A leucine near the end of a helix anchors the description of this site on a DUF218 domain-containing protein from Corynebacterium: a proline-bearing loop follows it, and a strand runs nearby. The binder is a helical minibinder of 66 residues.

Target sequence: MSKDNVLVLGARVKNGAAQPVLLSRLRRALRLVDELDHAGKHPSVVVSGRGEAEVMAEWLKDQGLATDRILVEPHATSTNENLENAHALLPETRRWWTVTNEFHAWRTRLWAWHLGVPVKMVTARTPRQQRGGNYLREIFATPHSALRVLWRKIRG

Starting binder sequence: SEKERQEAIFQAHKKVGEILLEQGQARKAYMYLHKSFKRLVRDGLLDTEMKQKFFNFMMEAKGKIN

Backbone model:
């Protein structure tokens, strides 16, 4: 049983499809699994988030990750629940390689420290959105999107 | 077979959990299931499929806590 496991934090899903931030996390998670396999660790992958985890699991399976390496945590609605529920699912994990984007990593580390969950943060790059010009105009005209504004605030 | 043993283990714990849930004791059901699950995982007695099934039932019990 592996002591190093991967946790992928959920992000926006729309119409059953992972959106660009979530896809960036999933792609980074696949690279991380490969890196850990080459280091001899052979991790399981927990995908976590209500309304998101099932989509994440199907995406990973479609990319060829063996089904017996994927665990689905579909109940969490917050970062602390992501961490708590993942550790409840695999309680012998000594290191959670936790995949999120740069703007979220600091808060996730703080929550993990508070909860006593052993994490190592792995960041995925937040995708640039290019929409024939001014992305900021589209953000203000589309109140459901704040990714670029958040990314600029969190960069560092 | 190993799969039959794991299924039998899960069904036994699930039955205890169900009895507690039928008695309105969702918190006790969750605590029992969680403690049992941690022990089984620690002892290497559950494969990935069984971890998923057990976890799903354990979380159903948690969701019934008032």
């Amino acid at each position: 049983m592996s002591k190093d496991n991967v946790l992928v934090l959920g992000a926006r899903v729309k119409n059953g499809a992972a959106q660009p931030v979530l896809l960036s996390r999933l792609r980074r998670a696949l690279r991380l699994v490969d890196e850990l396999d080459h280091a001899g660790k052979h991790p399981s992958v927990v995908v976590s988030g209500r309304g998101e985890a099932e989509v994440m699991a199907e995406w990973l399976k479609d990319q060829g990750l063996a089904t017996d390496r994927i665990l689905v945590e579909p109940h969490a609605t917050s970062t602390n629940e992501n961490l708590e529920n993942a550790h409840a699912l695999l309680p012998e994990t000594r290191r959670w390689w936790t995949v999120t984007n740069e703007f979220h990593a600091w808060r996730t580390r703080l929550w993990a420290w508070h909860l006593g969950v052993p994490v190592k943060m792995v960041t995925a790059r937040t995708p640039r959105q290019q929409r024939g010009g001014n992305y900021l105009r589209e953000i203000f005209a589309t109140p459901h999107s704040a990714l670029r504004v958040l990314w600029r605030k969190i960069r560092g | 077979s190993e799969k039959e043993r794991q299924e039998a283990i899960f069904q036994a714990h699930k039955k205890v959990g169900e009895i507690l849930l039928e008695q309105g004791q969702a918190r006790k059901a969750y605590m029992y299931l969680h403690k049992s699950f941690k022990r089984l995982v620690r002892d290497g007695l559950l494969d990935t499929e069984m971890k998923q099934k057990f976890f799903n039932f354990m979380m159903e019990a948690k969701g019934k806590i008032n």

However plausible they seem, all structures and binding effects here are computed, not measured.

That leucine is target Leu89, and at the start it meets Phe37 from the binder's second helix and Phe55 from its third. The second helix also covers target Pro91 and Glu92, while the third follows the target from Asp68 to His75. Each step makes one replacement in the incumbent, the best binder so far.

## Step 1: position 59

With p.Met59His, predicted binding is greatly reduced. Met59, in the third helix, rests against target His75, whereas the variant cannot be placed reliably on the target. A flexible, nonpolar side chain may fit against that ring better than a rigid, polar imidazole. The starting design remains the incumbent.

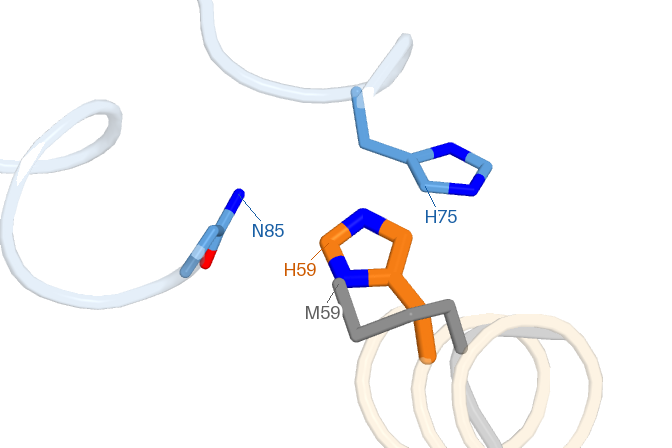
Close-up of p.Met59His, with the old side chain in gray, the new one in orange and target His75 and Asn85 in blue. Only one of the repeated predictions is pictured each time, with dashes for its possible hydrogen bonds; the discussion ignores those that don't recur across predictions.

## Step 2: position 15

The charge reversal p.Lys15Glu is predicted to be severely damaging. Lys15 sits in the first helix and has no lasting contact with the target, yet the variant lacks a dependable binding mode. The contacts do not explain this, and Lys15 stays.

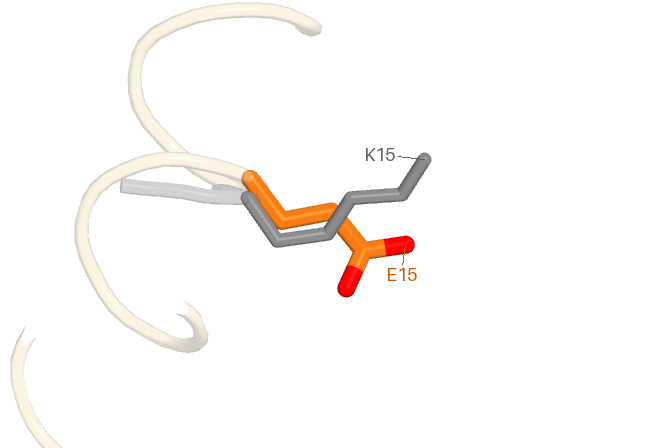
Close-up of p.Lys15Glu, with no target residue near enough to draw.

## Step 3: position 37

Predicted binding is improved by p.Phe37His. The phenylalanine lay against target Leu89; histidine keeps that contact and adds a hydrogen bond to the backbone of target Ala88. Helix ends often leave carbonyl groups available, so a ring that can donate a hydrogen bond plausibly suits this spot. The variant becomes the incumbent.

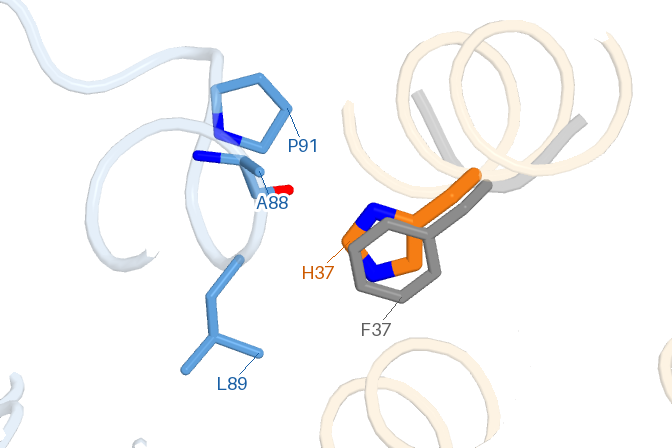
The replacement p.Phe37His beside target Ala88, Leu89 and Pro91.

## Step 4: position 55

The replacement p.Phe55Lys sharply reduces predicted binding. In the incumbent, Phe55 spans target Glu73, Asn85, Ala88 and Leu89, bridging strand and helix. Lysine might in principle pair with the glutamate, but no convincing complex emerges, suggesting that charge cannot substitute for the ring's broad surface. Phe55 is kept.

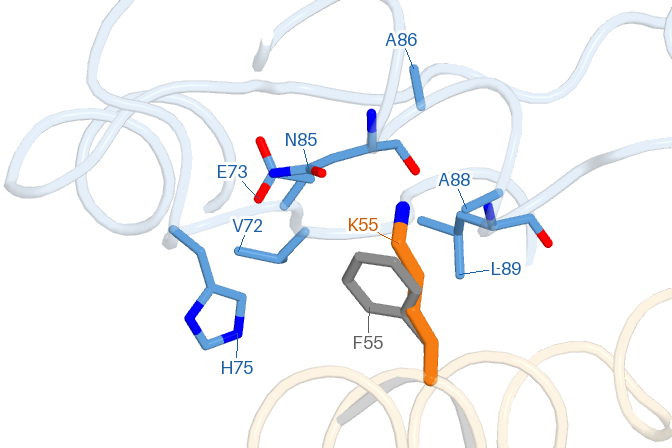
The p.Phe55Lys variant laid onto the earlier design's pose, near target Glu73, Asn85, Ala88 and Leu89.

## Step 5: position 55

At the same position, p.Phe55Asn is predicted to be highly damaging. A short polar amide takes the place of the ring between target Glu73 and Leu89, and the binder's placement becomes uncertain. Asparagine probably fills too little space and is costly to remove from water. The incumbent stands.

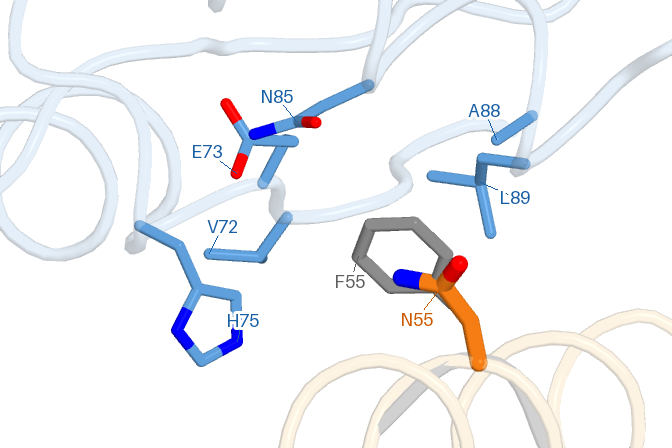
The p.Phe55Asn variant superposed on the earlier design's pose, with target Glu73, Asn85 and Leu89.

## Step 6: position 34

In the second helix, p.His34Leu is predicted to be advantageous. His34 only grazed target Ala88, while leucine settles against it, a natural match for alanine's methyl group. Binder Lys51 loses its contact with target Met1, apparently an affordable cost. Leu34 is carried forward alongside His37.

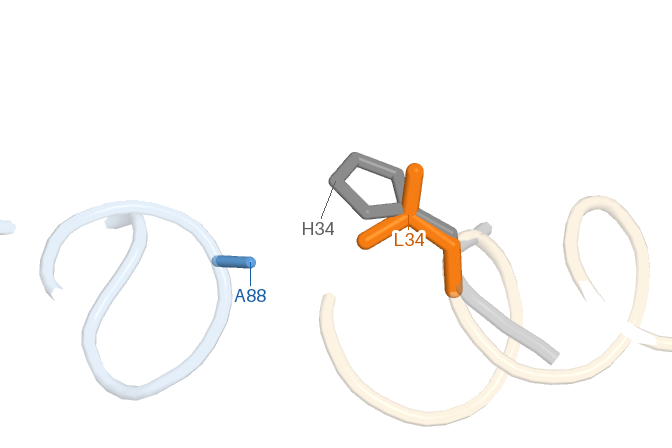
The replacement p.His34Leu next to target Ala88.

## Step 7: position 51

Predicted binding is reduced with p.Lys51Gln. Lys51, in the third helix, leans on target Leu90, presumably through its hydrocarbon stem; glutamine merely brushes target Met1, Leu89 and Leu90. Binder Thr48 also loses its hydrogen bond and packing with target Asp68. The shorter stem may offer too little nonpolar surface, and the replacement is dropped.

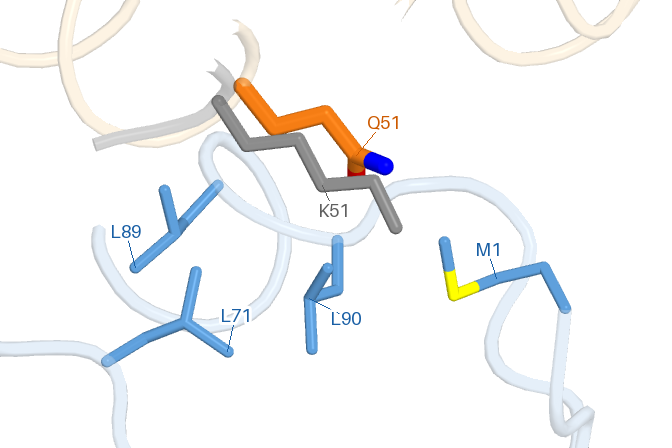
The replacement p.Lys51Gln among target Met1, Leu71, Leu89 and Leu90.

## Step 8: position 46

The replacement p.Leu46Phe is predicted to be tolerated, leaving binding essentially unchanged. This position lies in the loop between the binder's second and third helices, where neither side chain engages the target consistently. The larger ring seems to have nothing to gain, and the incumbent keeps Leu46.

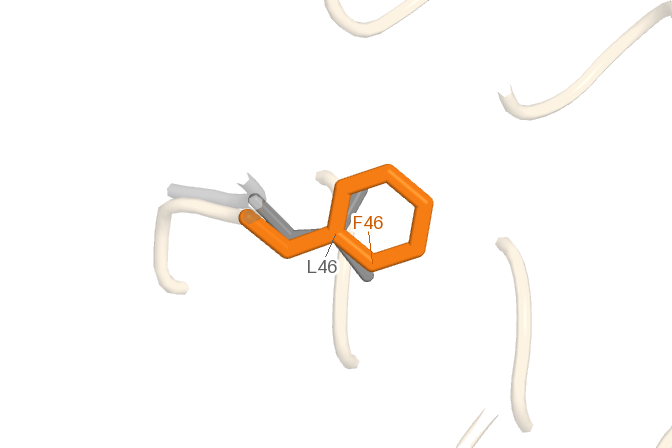
Close-up of p.Leu46Phe, with no target residue within drawing range.

## Step 9: position 55

Adding a hydroxyl through p.Phe55Tyr greatly reduces predicted binding. Tyrosine still touches target Glu73 and Leu89, and even hydrogen-bonds to the glutamate, but it trades contact with target Asn85 for Ala88. Binder Leu34 meanwhile loses its hold on that alanine. The new bond may come at the expense of the surrounding fit, and Phe55 stays.

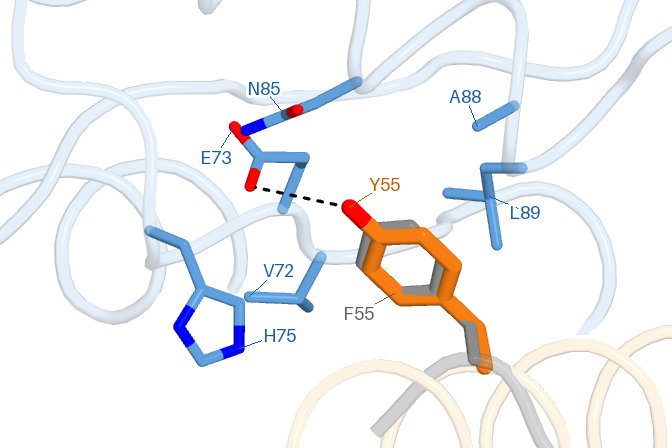
The replacement p.Phe55Tyr with target Glu73, Asn85, Ala88 and Leu89.

## Step 10: position 52

In the third helix, p.Gln52Ile is predicted to be strongly damaging. Gln52 lies against target Val72 and hydrogen-bonds to its backbone; isoleucine has no polar side-chain group and touches target Leu71 instead. Binder Thr48 loses target Asp68 and Leu71, although binder Phe55 gains target His75. The glutamine probably helps align the helix along the strand, and it is retained.

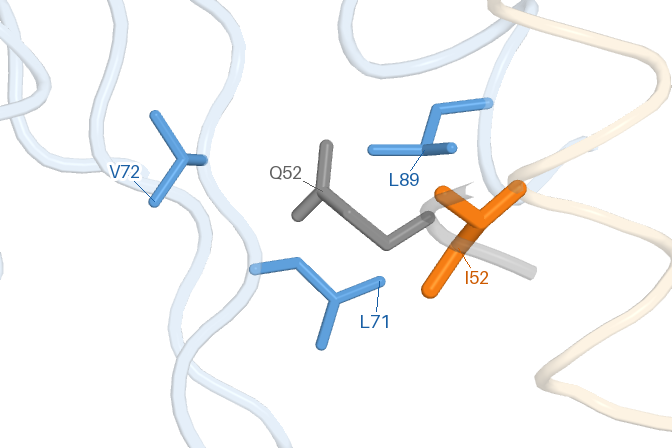
The replacement p.Gln52Ile beside target Leu71, Val72 and Leu89.

## Step 11: position 52

With p.Gln52Tyr, predicted binding is again much reduced. The amide that bonded to the backbone of target Val72 is gone, and no trustworthy arrangement of the two chains results. Tyrosine can form hydrogen bonds, but its bulky ring likely holds the hydroxyl in an unsuitable place. The incumbent is unchanged.

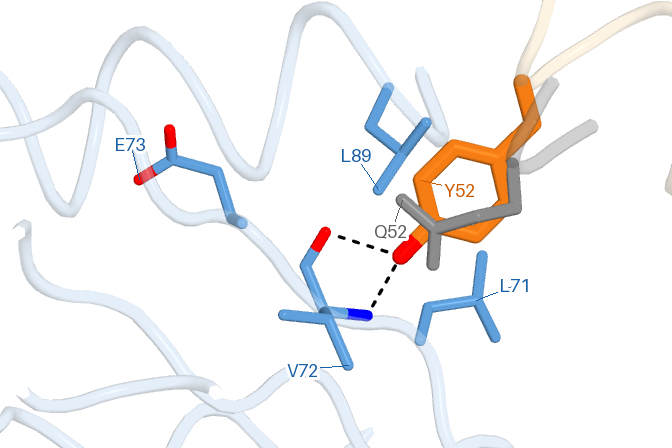
The replacement p.Gln52Tyr near target Leu71, Val72, Glu73 and Leu89.

## Step 12: position 55

The replacement p.Phe55Asp is predicted to be severely damaging. It removes the ring that covers target Glu73, Asn85 and Leu89, leaving the binder without a well-defined position. Aspartate is small and would bring a negative charge close to the glutamate, both plausible liabilities. It is not adopted.

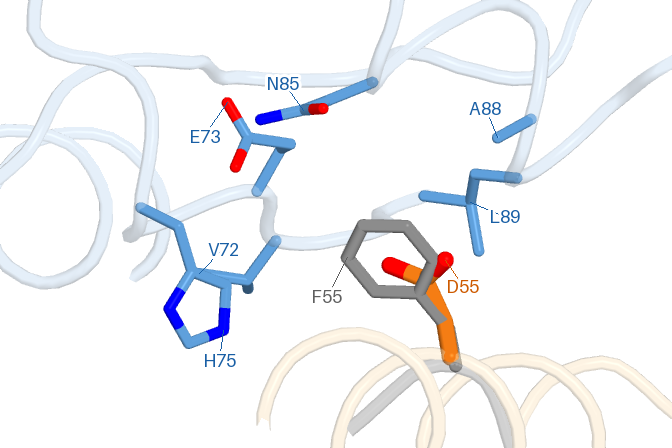
The p.Phe55Asp variant laid onto the earlier design's pose, beside target Glu73, Asn85 and Leu89.

## Step 13: position 62

A large reduction in predicted binding follows p.Lys62Leu. Lys62, toward the end of the third helix, donates a hydrogen bond to target Asn85 in the incumbent, whereas leucine finds no stable partner. Reaching that amide seems to call for a long side chain with a polar tip. Lys62 stays.

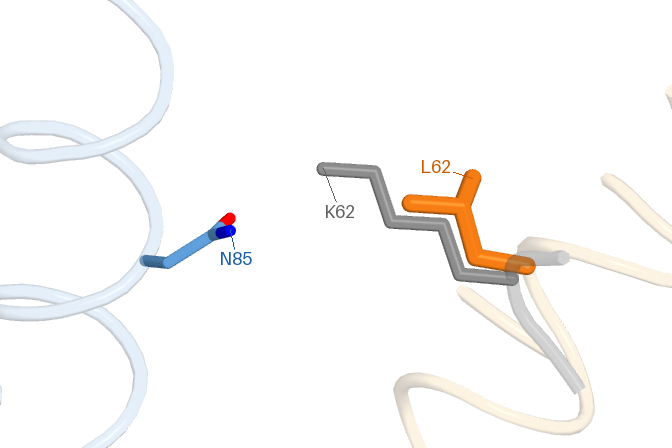
The replacement p.Lys62Leu with target Asn85.

## Step 14: position 55

Now made with Leu34 present, p.Phe55Asn is still predicted to be highly damaging. Without the ring against target Glu73, Asn85 and Leu89, the complex is once more poorly defined. The packing added at target Ala88 apparently cannot compensate, and the incumbent holds.

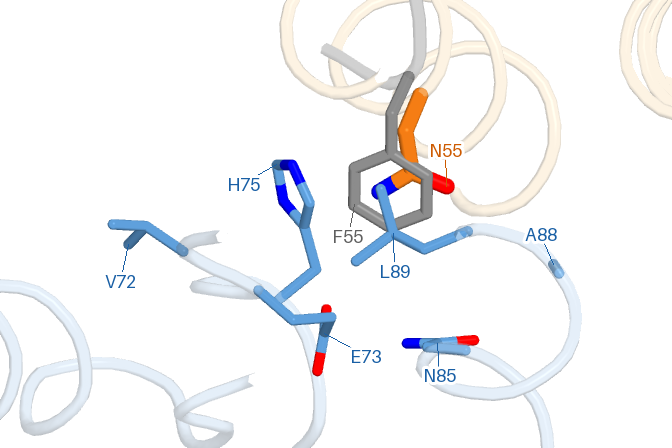
Close-up of p.Phe55Asn among target Glu73, Asn85, Ala88 and Leu89.

## Step 15: position 37

The reversion p.His37Phe greatly reduces predicted binding. In the incumbent, His37 both touches target Leu89 and hydrogen-bonds to its backbone. Phenylalanine cannot make that bond, and the variant has no reliable placement. Because Phe37 did sit against the target in the starting design, the size of the loss may reflect its pairing with binder Leu34. His37 is kept.

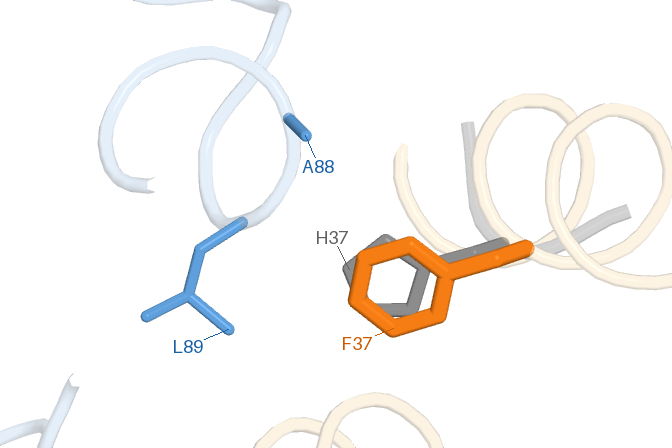
The replacement p.His37Phe beside target Ala88 and Leu89.

## Step 16: position 48

Early in the third helix, p.Thr48Leu is predicted to be strongly damaging. Thr48 contacts target Asp68 and Leu71 and hydrogen-bonds to the aspartate's backbone. Leucine keeps target Leu71 and reaches Arg69, but gives up Asp68 altogether. A small hydroxyl-bearing residue seems more useful here than extra nonpolar bulk, so Thr48 remains.

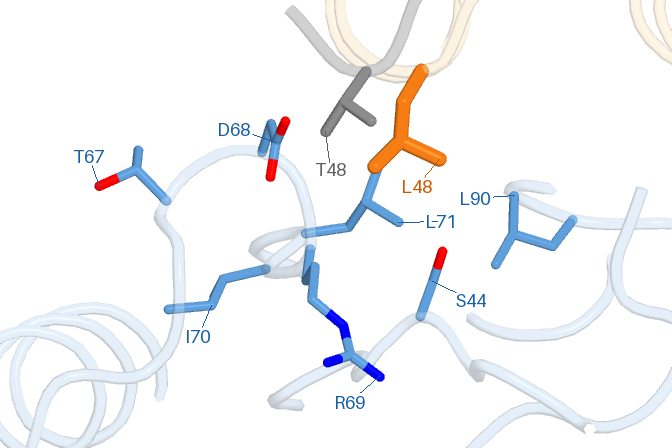
The replacement p.Thr48Leu near target Asp68, Arg69 and Leu71.

## Step 17: position 51

With p.Lys51Ile, predicted binding is improved. Isoleucine rests on target Leu90 just as lysine did, so the contacts alone do not explain the gain. Taken with the glutamine result, it suggests that this leucine-rich patch prefers nonpolar surface and has no need of a charge. Ile51 joins Leu34 and His37 in the incumbent.

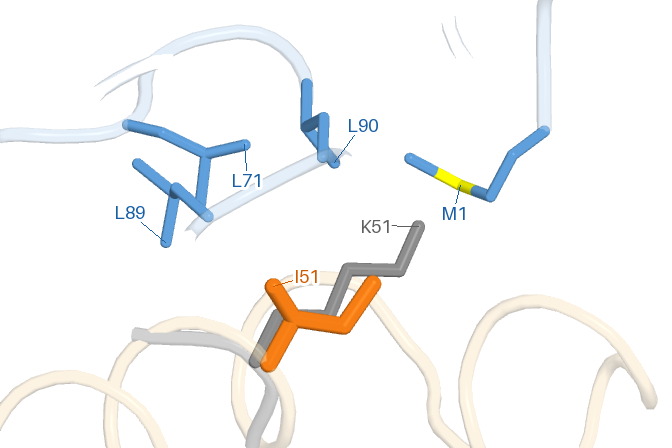
The replacement p.Lys51Ile among target Met1, Leu71, Leu89 and Leu90.

## Step 18: position 55

Predicted binding is sharply reduced by p.Phe55Leu. Leucine retains target Glu73 and Leu89 but no longer reaches Asn85. New contacts from binder Ile51 to target Leu71 and from binder Met59 to target Asn85 do not make up the difference. The ring's size and flat shape probably matter beyond its hydrophobicity, and Phe55 stays.

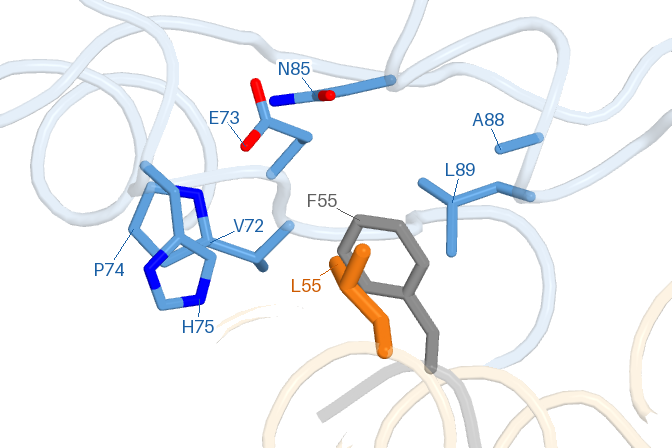
The replacement p.Phe55Leu with target Glu73, Asn85 and Leu89.

## The resulting design

The best design overall carries p.His34Leu, p.Phe37His and p.Lys51Ile. Its predicted binding is greatly improved over the start, and its interface is modelled with confidence.

Final binder sequence: SEKERQEAIFQAHKKVGEILLEQGQARKAYMYLLKSHKRLVRDGLLDTEMIQKFFNFMMEAKGKIN

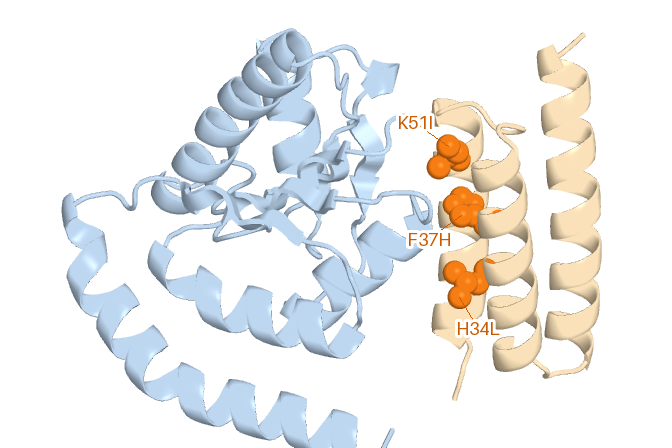
The whole final complex, with the target in pale blue, the binder in pale orange and side chains that differ from the start as orange spheres.

## What this target wants

The predictions favor closely fitted nonpolar packing flanked by hydrogen bonds to the target's backbone. On the binder's third helix, that means phenylalanine at 55 across target Glu73, Asn85 and Leu89, isoleucine at 51 on target Leu90, and methionine at 59 on target His75. Binder Thr48 and Gln52 supply the polar side chains that bond to the backbone of target Asp68 and Val72, respectively.

On the second helix, the favored residue at 37 is histidine, which in the final model bonds to the backbone of target Ala88 and Leu89. Binder Lys38 and Val41 cover target Pro91, and binder Arg42 meets target Glu92, though none of these three is varied. Binder Leu34 and Lys62 are also preferred, even though their earlier contacts are not evident in the final model.

The predictions argue against exchanging the backbone-bonding residues for nonpolar or bulkier ones, against histidine at 59 or glutamine at 51, and against altering Phe55 even to tyrosine or leucine. They also disfavor reversing the charge of binder Lys15, despite its lack of a direct role at the interface.